The target surface covered in these models is a patch of strands and loops on the transcriptional regulator MraZ from an Elusimicrobiota bacterium. It is rich in lysine and arginine, with polar and hydrophobic side chains among them. The binder is a helical minibinder of 63 residues.

Target sequence: MVTMKKVFIGISYLTLDKKGRIFLPQKFRFKKKYVLTYGIDNCVAIYPYQEWLKTTKKIENISLKDKSYQRIFNRIFFAQAEIVELDNQGRLLIPKKFKDKYSLSNEVVLVGNRNKVELWSKEEWEKYYKNAEKILNQIKSQIEI

Starting binder sequence: MSEERKERIRRLAAAAFEIAKARGNDDPYGFFLKLFDAENGDEPSDEEDDVALDTIYEKLKEQ

The two are predicted to dock like this:
């Protein structure tokens, strides 16, 4: 039996409503349960629940030499995550802690990133993209594709 | 809120949906806020916001 794998690509510019909800475009959906957590950069990482479970298994299998670092990593990594379900209108509630940390208001951007979607403020995404475009052009010249 | 006002909000939201659809844009709520501001010079109340969002999301579900 082949399990279909969802690949998230593309970008959507959206407006966060007054209650802190965003509409999740169909291209970024896989079932109704999602896990929100802090991204590596200034963004919220949004995983379909099943992709989150796969990610946690990979992370739990990472062998850290120092057991105290392993305990800290595991405790904090899972404590930071929140489960959110799509409502009947296809919206996700963005918990206040994520809105506060990334100054999310009004104008936001959803960015597909393979097995997850990233939620950025429009301002932070545009700053990141402008710099990333310069770096990507440099990499392209080195790769010779 | 009067039924007349609710109907006005539904029409603005429907217009915002059509504008976003015509432009291939995923943010009809953002267009609604622009239309609302142009007409009223202010932000929608919570009730007006709920009417607009319900209108938009019902149309999105039917695509």
């Amino acid at each position: 039996m082949v399990t279909m794998k969802k690949v998230f690509i593309g970008i959507s510019y959206l407006t966060l409503d007054k209650k802190g909800r965003i509409f999740l475009p169909q291209k970024f959906r896989f079932k109704k349960k999602y896990v929100l957590t802090y991204g590596i950069d200034n963004c919220v990482a949004i995983y379909p629940y099943q992709e989150w479970l796969k990610t946690t298994k990979k992370i739990e299998n990472i062998s850290l030499k120092d057991k105290s670092y392993q305990r800290i990593f595991n405790r904090i990594f899972f404590a930071q995550a929140e489960i959110v379900e799509l409502d009947n209108q296809g919206r996700l509630l963005i918990p206040k802690k994520f809105k506060d940390k990334y100054s999310l208001s009004n104008e936001v951007v959803l960015v597909g990133n393979r097995n997850k979607v990233e939620l950025w403020s429009k301002e932070e995404w545009e700053k990141y993209y402008k710099n990333a475009e310069k770096i990507l052009n440099q990499i392209k010249s080195q790769i010779e594709i | 809120m009067s039924e007349e006002r609710k109907e006005r909000i539904r029409r603005l939201a429907a217009a915002a949906f059509e504008i976003a659809k015509a432009r291939g844009n995923d943010d009809p709520y953002g267009f609604f806020l622009k239309l609302f501001d142009a007409e009223n010079g202010d932000e929608p109340s919570d009730e007006e916001d709920d009417v607009a969002l319900d209108t938009i999301y019902e149309k999105l579900k039917e695509q």

All structures and outcomes here are computed, reflecting the predicted quality of the interface, and none has been tested by experiment. Each mutant is made from the incumbent, the best design so far, and compared with it. The first incumbent is the starting design, which cannot be placed reliably on the target.

## Mutant 1: position 29

The edit p.Tyr29Glu, in helix 2, comes out behind in the prediction. An aromatic ring gives way to a flexible, negatively charged side chain. Neither version has a dependable pose, so contacts cannot explain the loss.

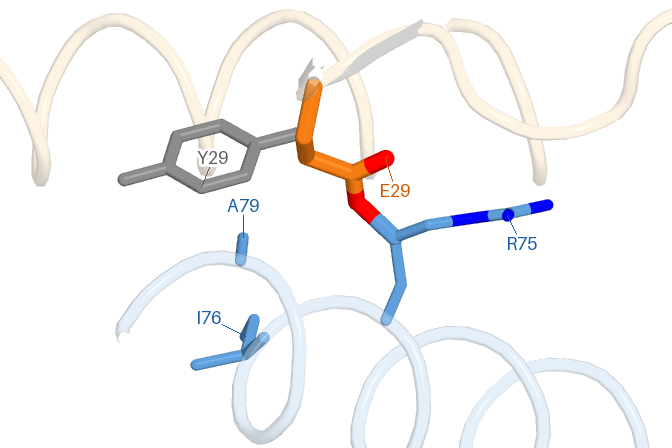
The edit p.Tyr29Glu near target Arg75, Ile76 and Ala79, with the old binder overlaid on the new pose, the old side chain gray, the new one orange and target residues blue. These views use one predicted model apiece and draw its polar contacts as dashes; some don't hold up in repeat predictions, and the text doesn't count them.

## Mutant 2: position 54

In helix 3, p.Asp54Tyr scores below the incumbent. Trading a small acid for a large aromatic group offers more surface for packing, but the binder's placement stays uncertain.

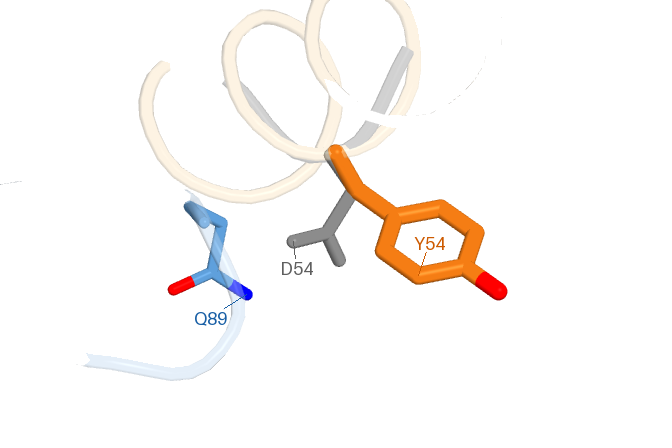
The edit p.Asp54Tyr beside target Gln89, with the old binder superimposed on the new pose.

## Mutant 3: position 46

The edit p.Asp46Pro, early in helix 3, is a predicted loss. Proline removes a negative charge and restricts the backbone. Without a trustworthy complex, neither effect can be tied to the result.

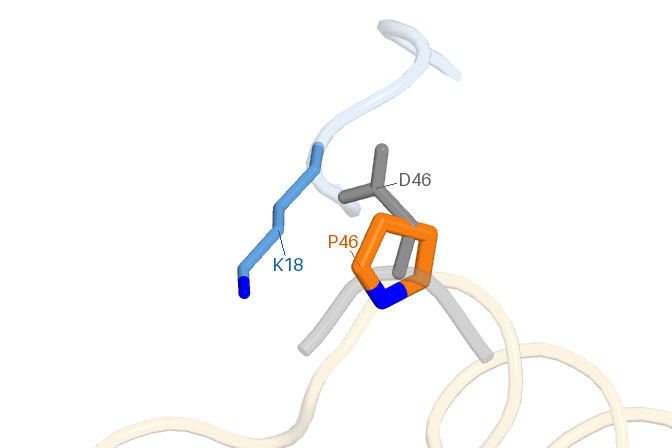
The edit p.Asp46Pro, shown with target Lys18.

## Mutant 4: position 27

In the loop before helix 2, p.Asp27Tyr underperforms in silico. A compact hydrogen-bond acceptor becomes a bulky ring, and there is still no settled pose from which to read a cause.

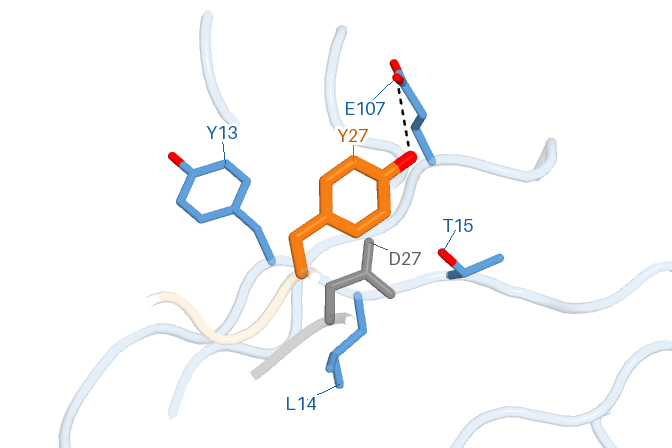
The edit p.Asp27Tyr among target Tyr13, Leu14, Thr15 and Glu107.

## Mutant 5: position 30

The edit p.Gly30Glu, in helix 2, is expected to reduce affinity. Glutamate usually suits a helix better than glycine, but it also adds bulk and charge. The docking is too uncertain to show whether these get in the way.

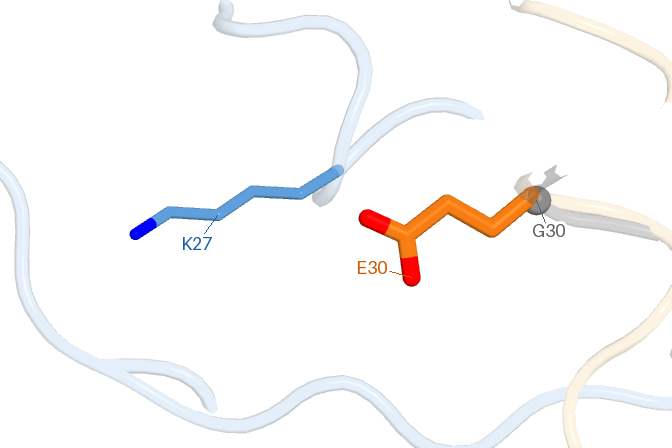
The edit p.Gly30Glu near target Lys27, with the old binder laid over the new pose.

## Mutant 6: position 57

With p.Tyr57Asp in helix 3, the design scores below the incumbent. A large packing surface is replaced by a short charged group, though neither model reliably identifies a partner for it.

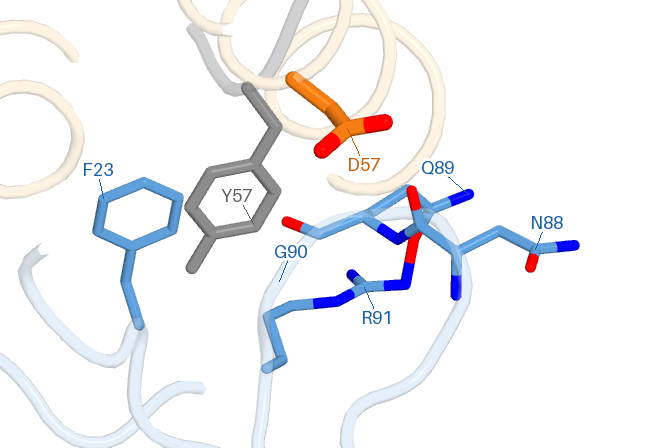
The edit p.Tyr57Asp with target Phe23, Asn88, Gln89, Gly90 and Arg91.

## Mutant 7: position 50

The edit p.Asp50Trp, also in helix 3, comes out behind in the prediction. It exchanges a carboxylate for the largest aromatic side chain and leaves the binding mode unresolved.

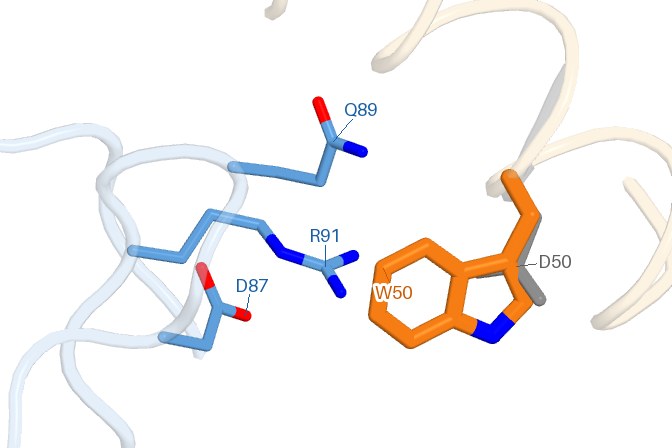
The edit p.Asp50Trp near target Asp87, Gln89 and Arg91, with the old binder aligned to the new pose.

## Mutant 8: position 26

The loop edit p.Asp26Lys gives a predicted loss. Turning a negative charge positive could be unfavorable near a basic surface, but no credible pose is available to check that inference. The starting design remains the incumbent.

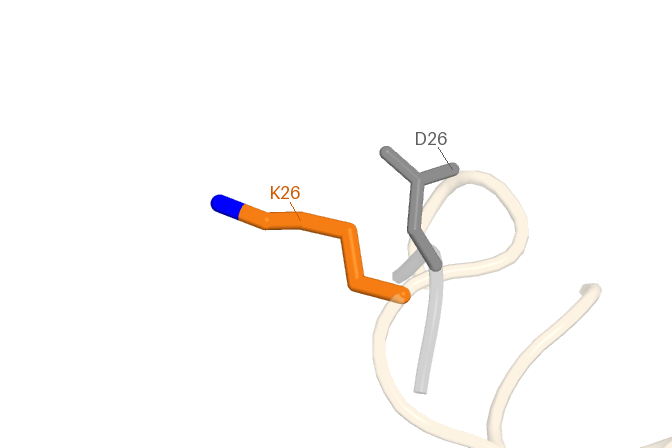
The edit p.Asp26Lys, with the old binder overlaid on the new pose and no target residue near enough to draw.

## Mutant 9: position 53

The edit p.Leu53Ala, in helix 3, gives a large predicted gain. The binder now adopts a well-defined pose, with its Ala53 resting against target Phe23 and Gln89.

Alanine favors a helix while projecting only a methyl group. Plausibly, leucine is too bulky here, and trimming it lets the helix approach closely enough for neighboring side chains to engage. The earlier pose is uncertain, so this obstruction is only inferred. The edit is carried forward.

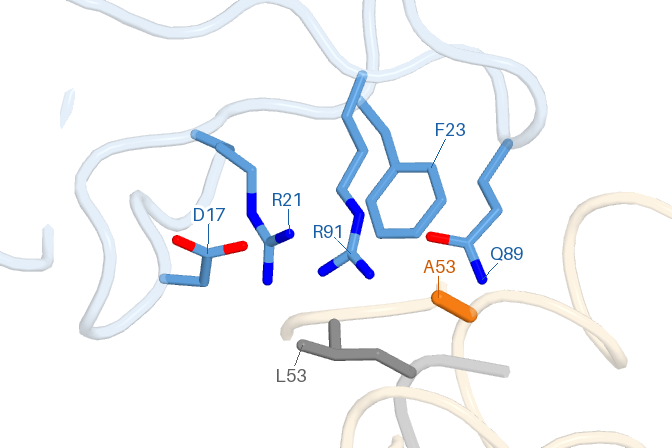
The edit p.Leu53Ala with target Asp17, Arg21, Phe23, Gln89 and Arg91.

## Mutant 10: position 27

Back in the loop, p.Asp27Ser scores far below the incumbent. Binder Asp27 lies against target Leu14 and hydrogen-bonds to both the backbone and side chain of target Thr15. Serine keeps only the Leu14 contact. Farther away, binder Asp49 loses its salt bridges to target Arg21 and Arg91, and a backbone hydrogen bond between binder Asp50 and target Gln89 disappears.

A short hydroxyl side chain probably cannot reproduce the reach and geometry of the carboxylate. The earlier result with tyrosine also fits a specific preference for aspartate.

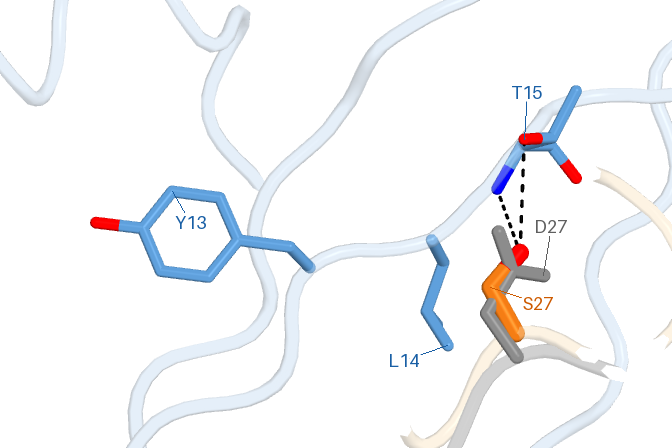
The edit p.Asp27Ser alongside target Tyr13, Leu14 and Thr15.

## Mutant 11: position 33

In helix 2, p.Leu33Arg outperforms the incumbent in silico. Leucine only grazes target Thr15, whereas arginine lies against it and hydrogen-bonds to target Asn106 and the backbone of target Leu16. Its long stem and hydrogen-donating tip seem well matched to this polar stretch.

The charged contacts also rearrange. Binder Asp50 gains a salt bridge to target Arg21 and loses the backbone hydrogen bond with target Gln89, while binder Asp49 gives up its bridges to target Arg21 and Arg91. Since the design still improves, the Asp49 bridges appear dispensable. Arg33 joins Ala53 in the incumbent.

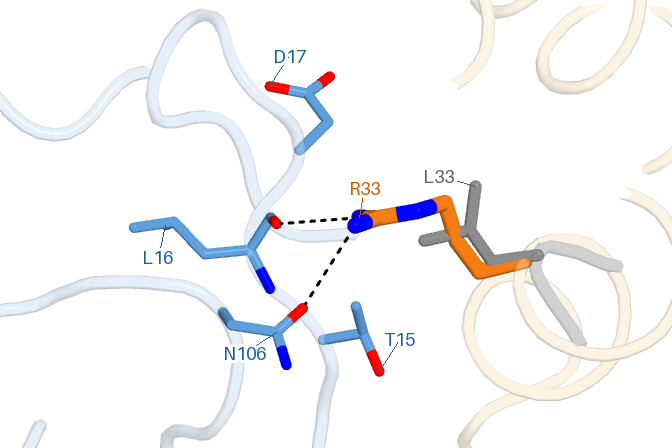
The edit p.Leu33Arg near target Thr15, Leu16, Asp17 and Asn106.

## Mutant 12: position 56

The edit p.Ile56Met, in helix 3, is expected to enhance affinity. Both side chains touch target Phe23, but the packing around that ring shifts. Binder Pro28 and Tyr57 now meet it, while binder Tyr29 and Ala53 no longer do. Binder Asp54 also comes into contact with target Gln89.

Methionine is unbranched and more flexible than isoleucine, which may let the helices settle more snugly around the ring. The incumbent now carries Met56 as well.

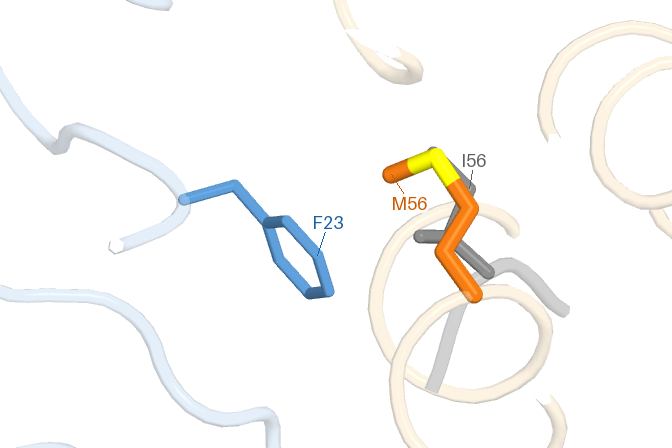
The edit p.Ile56Met beside target Phe23.

## Mutant 13: position 26

The loop edit p.Asp26Ser comes out behind in the prediction. Binder Asp26 contacts target Ser12 and Pro25, hydrogen-bonds to that serine and forms a salt bridge with target Lys27. The new side chain preserves the hydrogen bond and the Pro25 contact, but loses the bridge and the packing against Ser12.

A new salt bridge from binder Asp46 to target Lys18 does not make up the difference. Together with the lysine mutant, this suggests that negative charge matters at position 26.

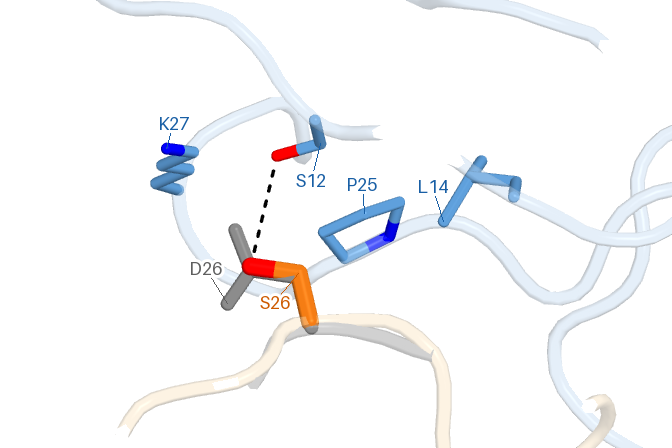
The edit p.Asp26Ser with target Ser12, Leu14, Pro25 and Lys27.

## Mutant 14: position 29

In helix 2, p.Tyr29Leu brings a large predicted loss. Binder Tyr29 lies across target Thr15 and Asp17, and with leucine the binder can no longer be placed with confidence. Both leucine and glutamate fall short here, so the broad ring may supply a shape that hydrophobicity or polarity alone cannot replace.

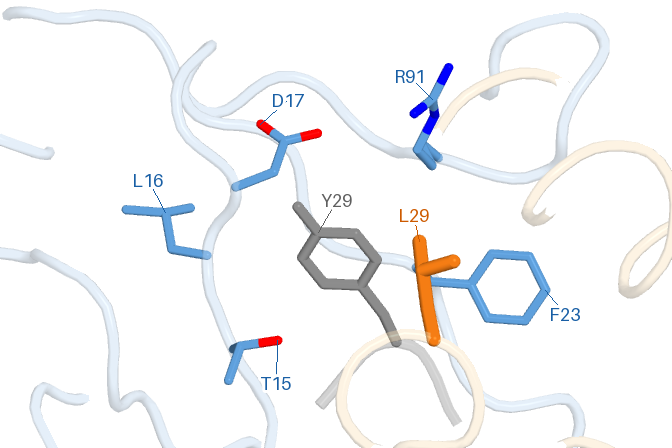
The edit p.Tyr29Leu among target Thr15, Leu16, Asp17, Phe23 and Arg91.

## Mutant 15: position 50

The edit p.Asp50Gln, in helix 3, underperforms by a wide margin in silico. In the incumbent, Asp50 forms salt bridges with target Arg21 and Arg91. Glutamine instead hydrogen-bonds to target Gln89 and Arg91, and binder Asp54 adds a hydrogen bond to the same Gln89.

Neutral hydrogen bonds appear to be a poor substitute for a negative charge beside these arginines. The loss with tryptophan, also uncharged, is consistent with that reading.

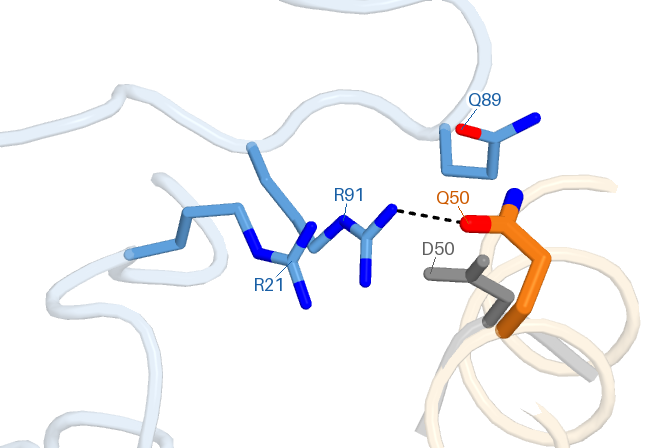
The edit p.Asp50Gln near target Arg21, Gln89 and Arg91.

## Mutant 16: position 33

In helix 2, p.Arg33Tyr is expected to reduce affinity sharply. Tyrosine maintains contact with target Thr15 but lacks arginine's hydrogen bond to the backbone of target Leu16. Binder Tyr29 leaves target Thr15 and Asp17 for target Phe23 and Arg91, hydrogen-bonding to the latter. The backbone hydrogen bond between binder Pro44 and target Lys18 is also lost.

Of leucine, tyrosine and arginine, only arginine bonds to the target backbone from this position, which may help hold helix 2 in place.

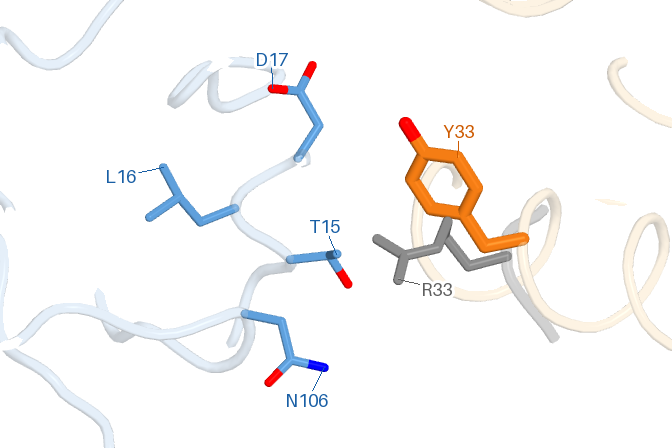
The edit p.Arg33Tyr with target Thr15, Leu16, Asp17 and Asn106.

## The resulting design

The best design overall is mutant 12, which carries p.Leu33Arg/p.Leu53Ala/p.Ile56Met. It scores far above the start and has a confidently predicted interface.

Final binder sequence: MSEERKERIRRLAAAAFEIAKARGNDDPYGFFRKLFDAENGDEPSDEEDDVAADTMYEKLKEQ

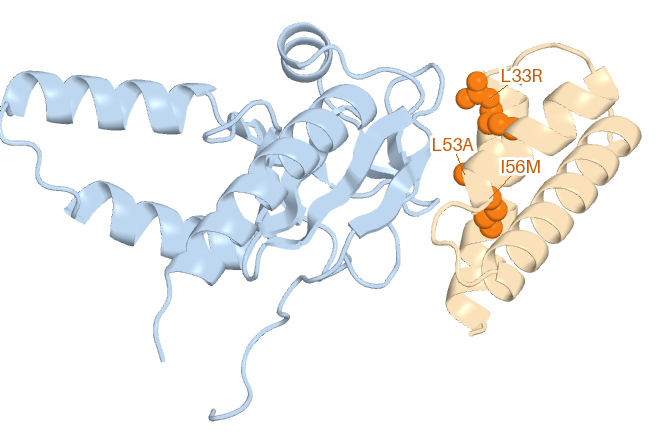
The whole final complex, with the target pale blue, the binder pale orange and the side chains changed by p.Leu33Arg/p.Leu53Ala/p.Ile56Met as orange spheres.

## What this target wants from a binder

The predictions favor aspartate at specific binder positions: Asp26 facing target Lys27, Asp27 hydrogen-bonding to target Thr15, and Asp50 pairing with target Arg21 and Arg91. On helix 2, they favor the ring of Tyr29 over target Thr15 and Asp17, and a long hydrogen-bond donor, Arg33, reaching the backbone of target Leu16.

On helix 3, the preferred arrangement puts a small Ala53 against target Gln89 and Arg91, and a flexible Met56 against target Phe23. Binder Pro28, Tyr57 and Leu60 complete the packing around that phenylalanine, and binder Asp46 pairs with target Lys19, although no edit tests these residues in a reliable pose.

The predictions argue against bulk at position 53, neutral replacements for the aspartates at 26, 27 and 50, removal of the ring at 29, and side chains at 33 that give up the bond to the target backbone.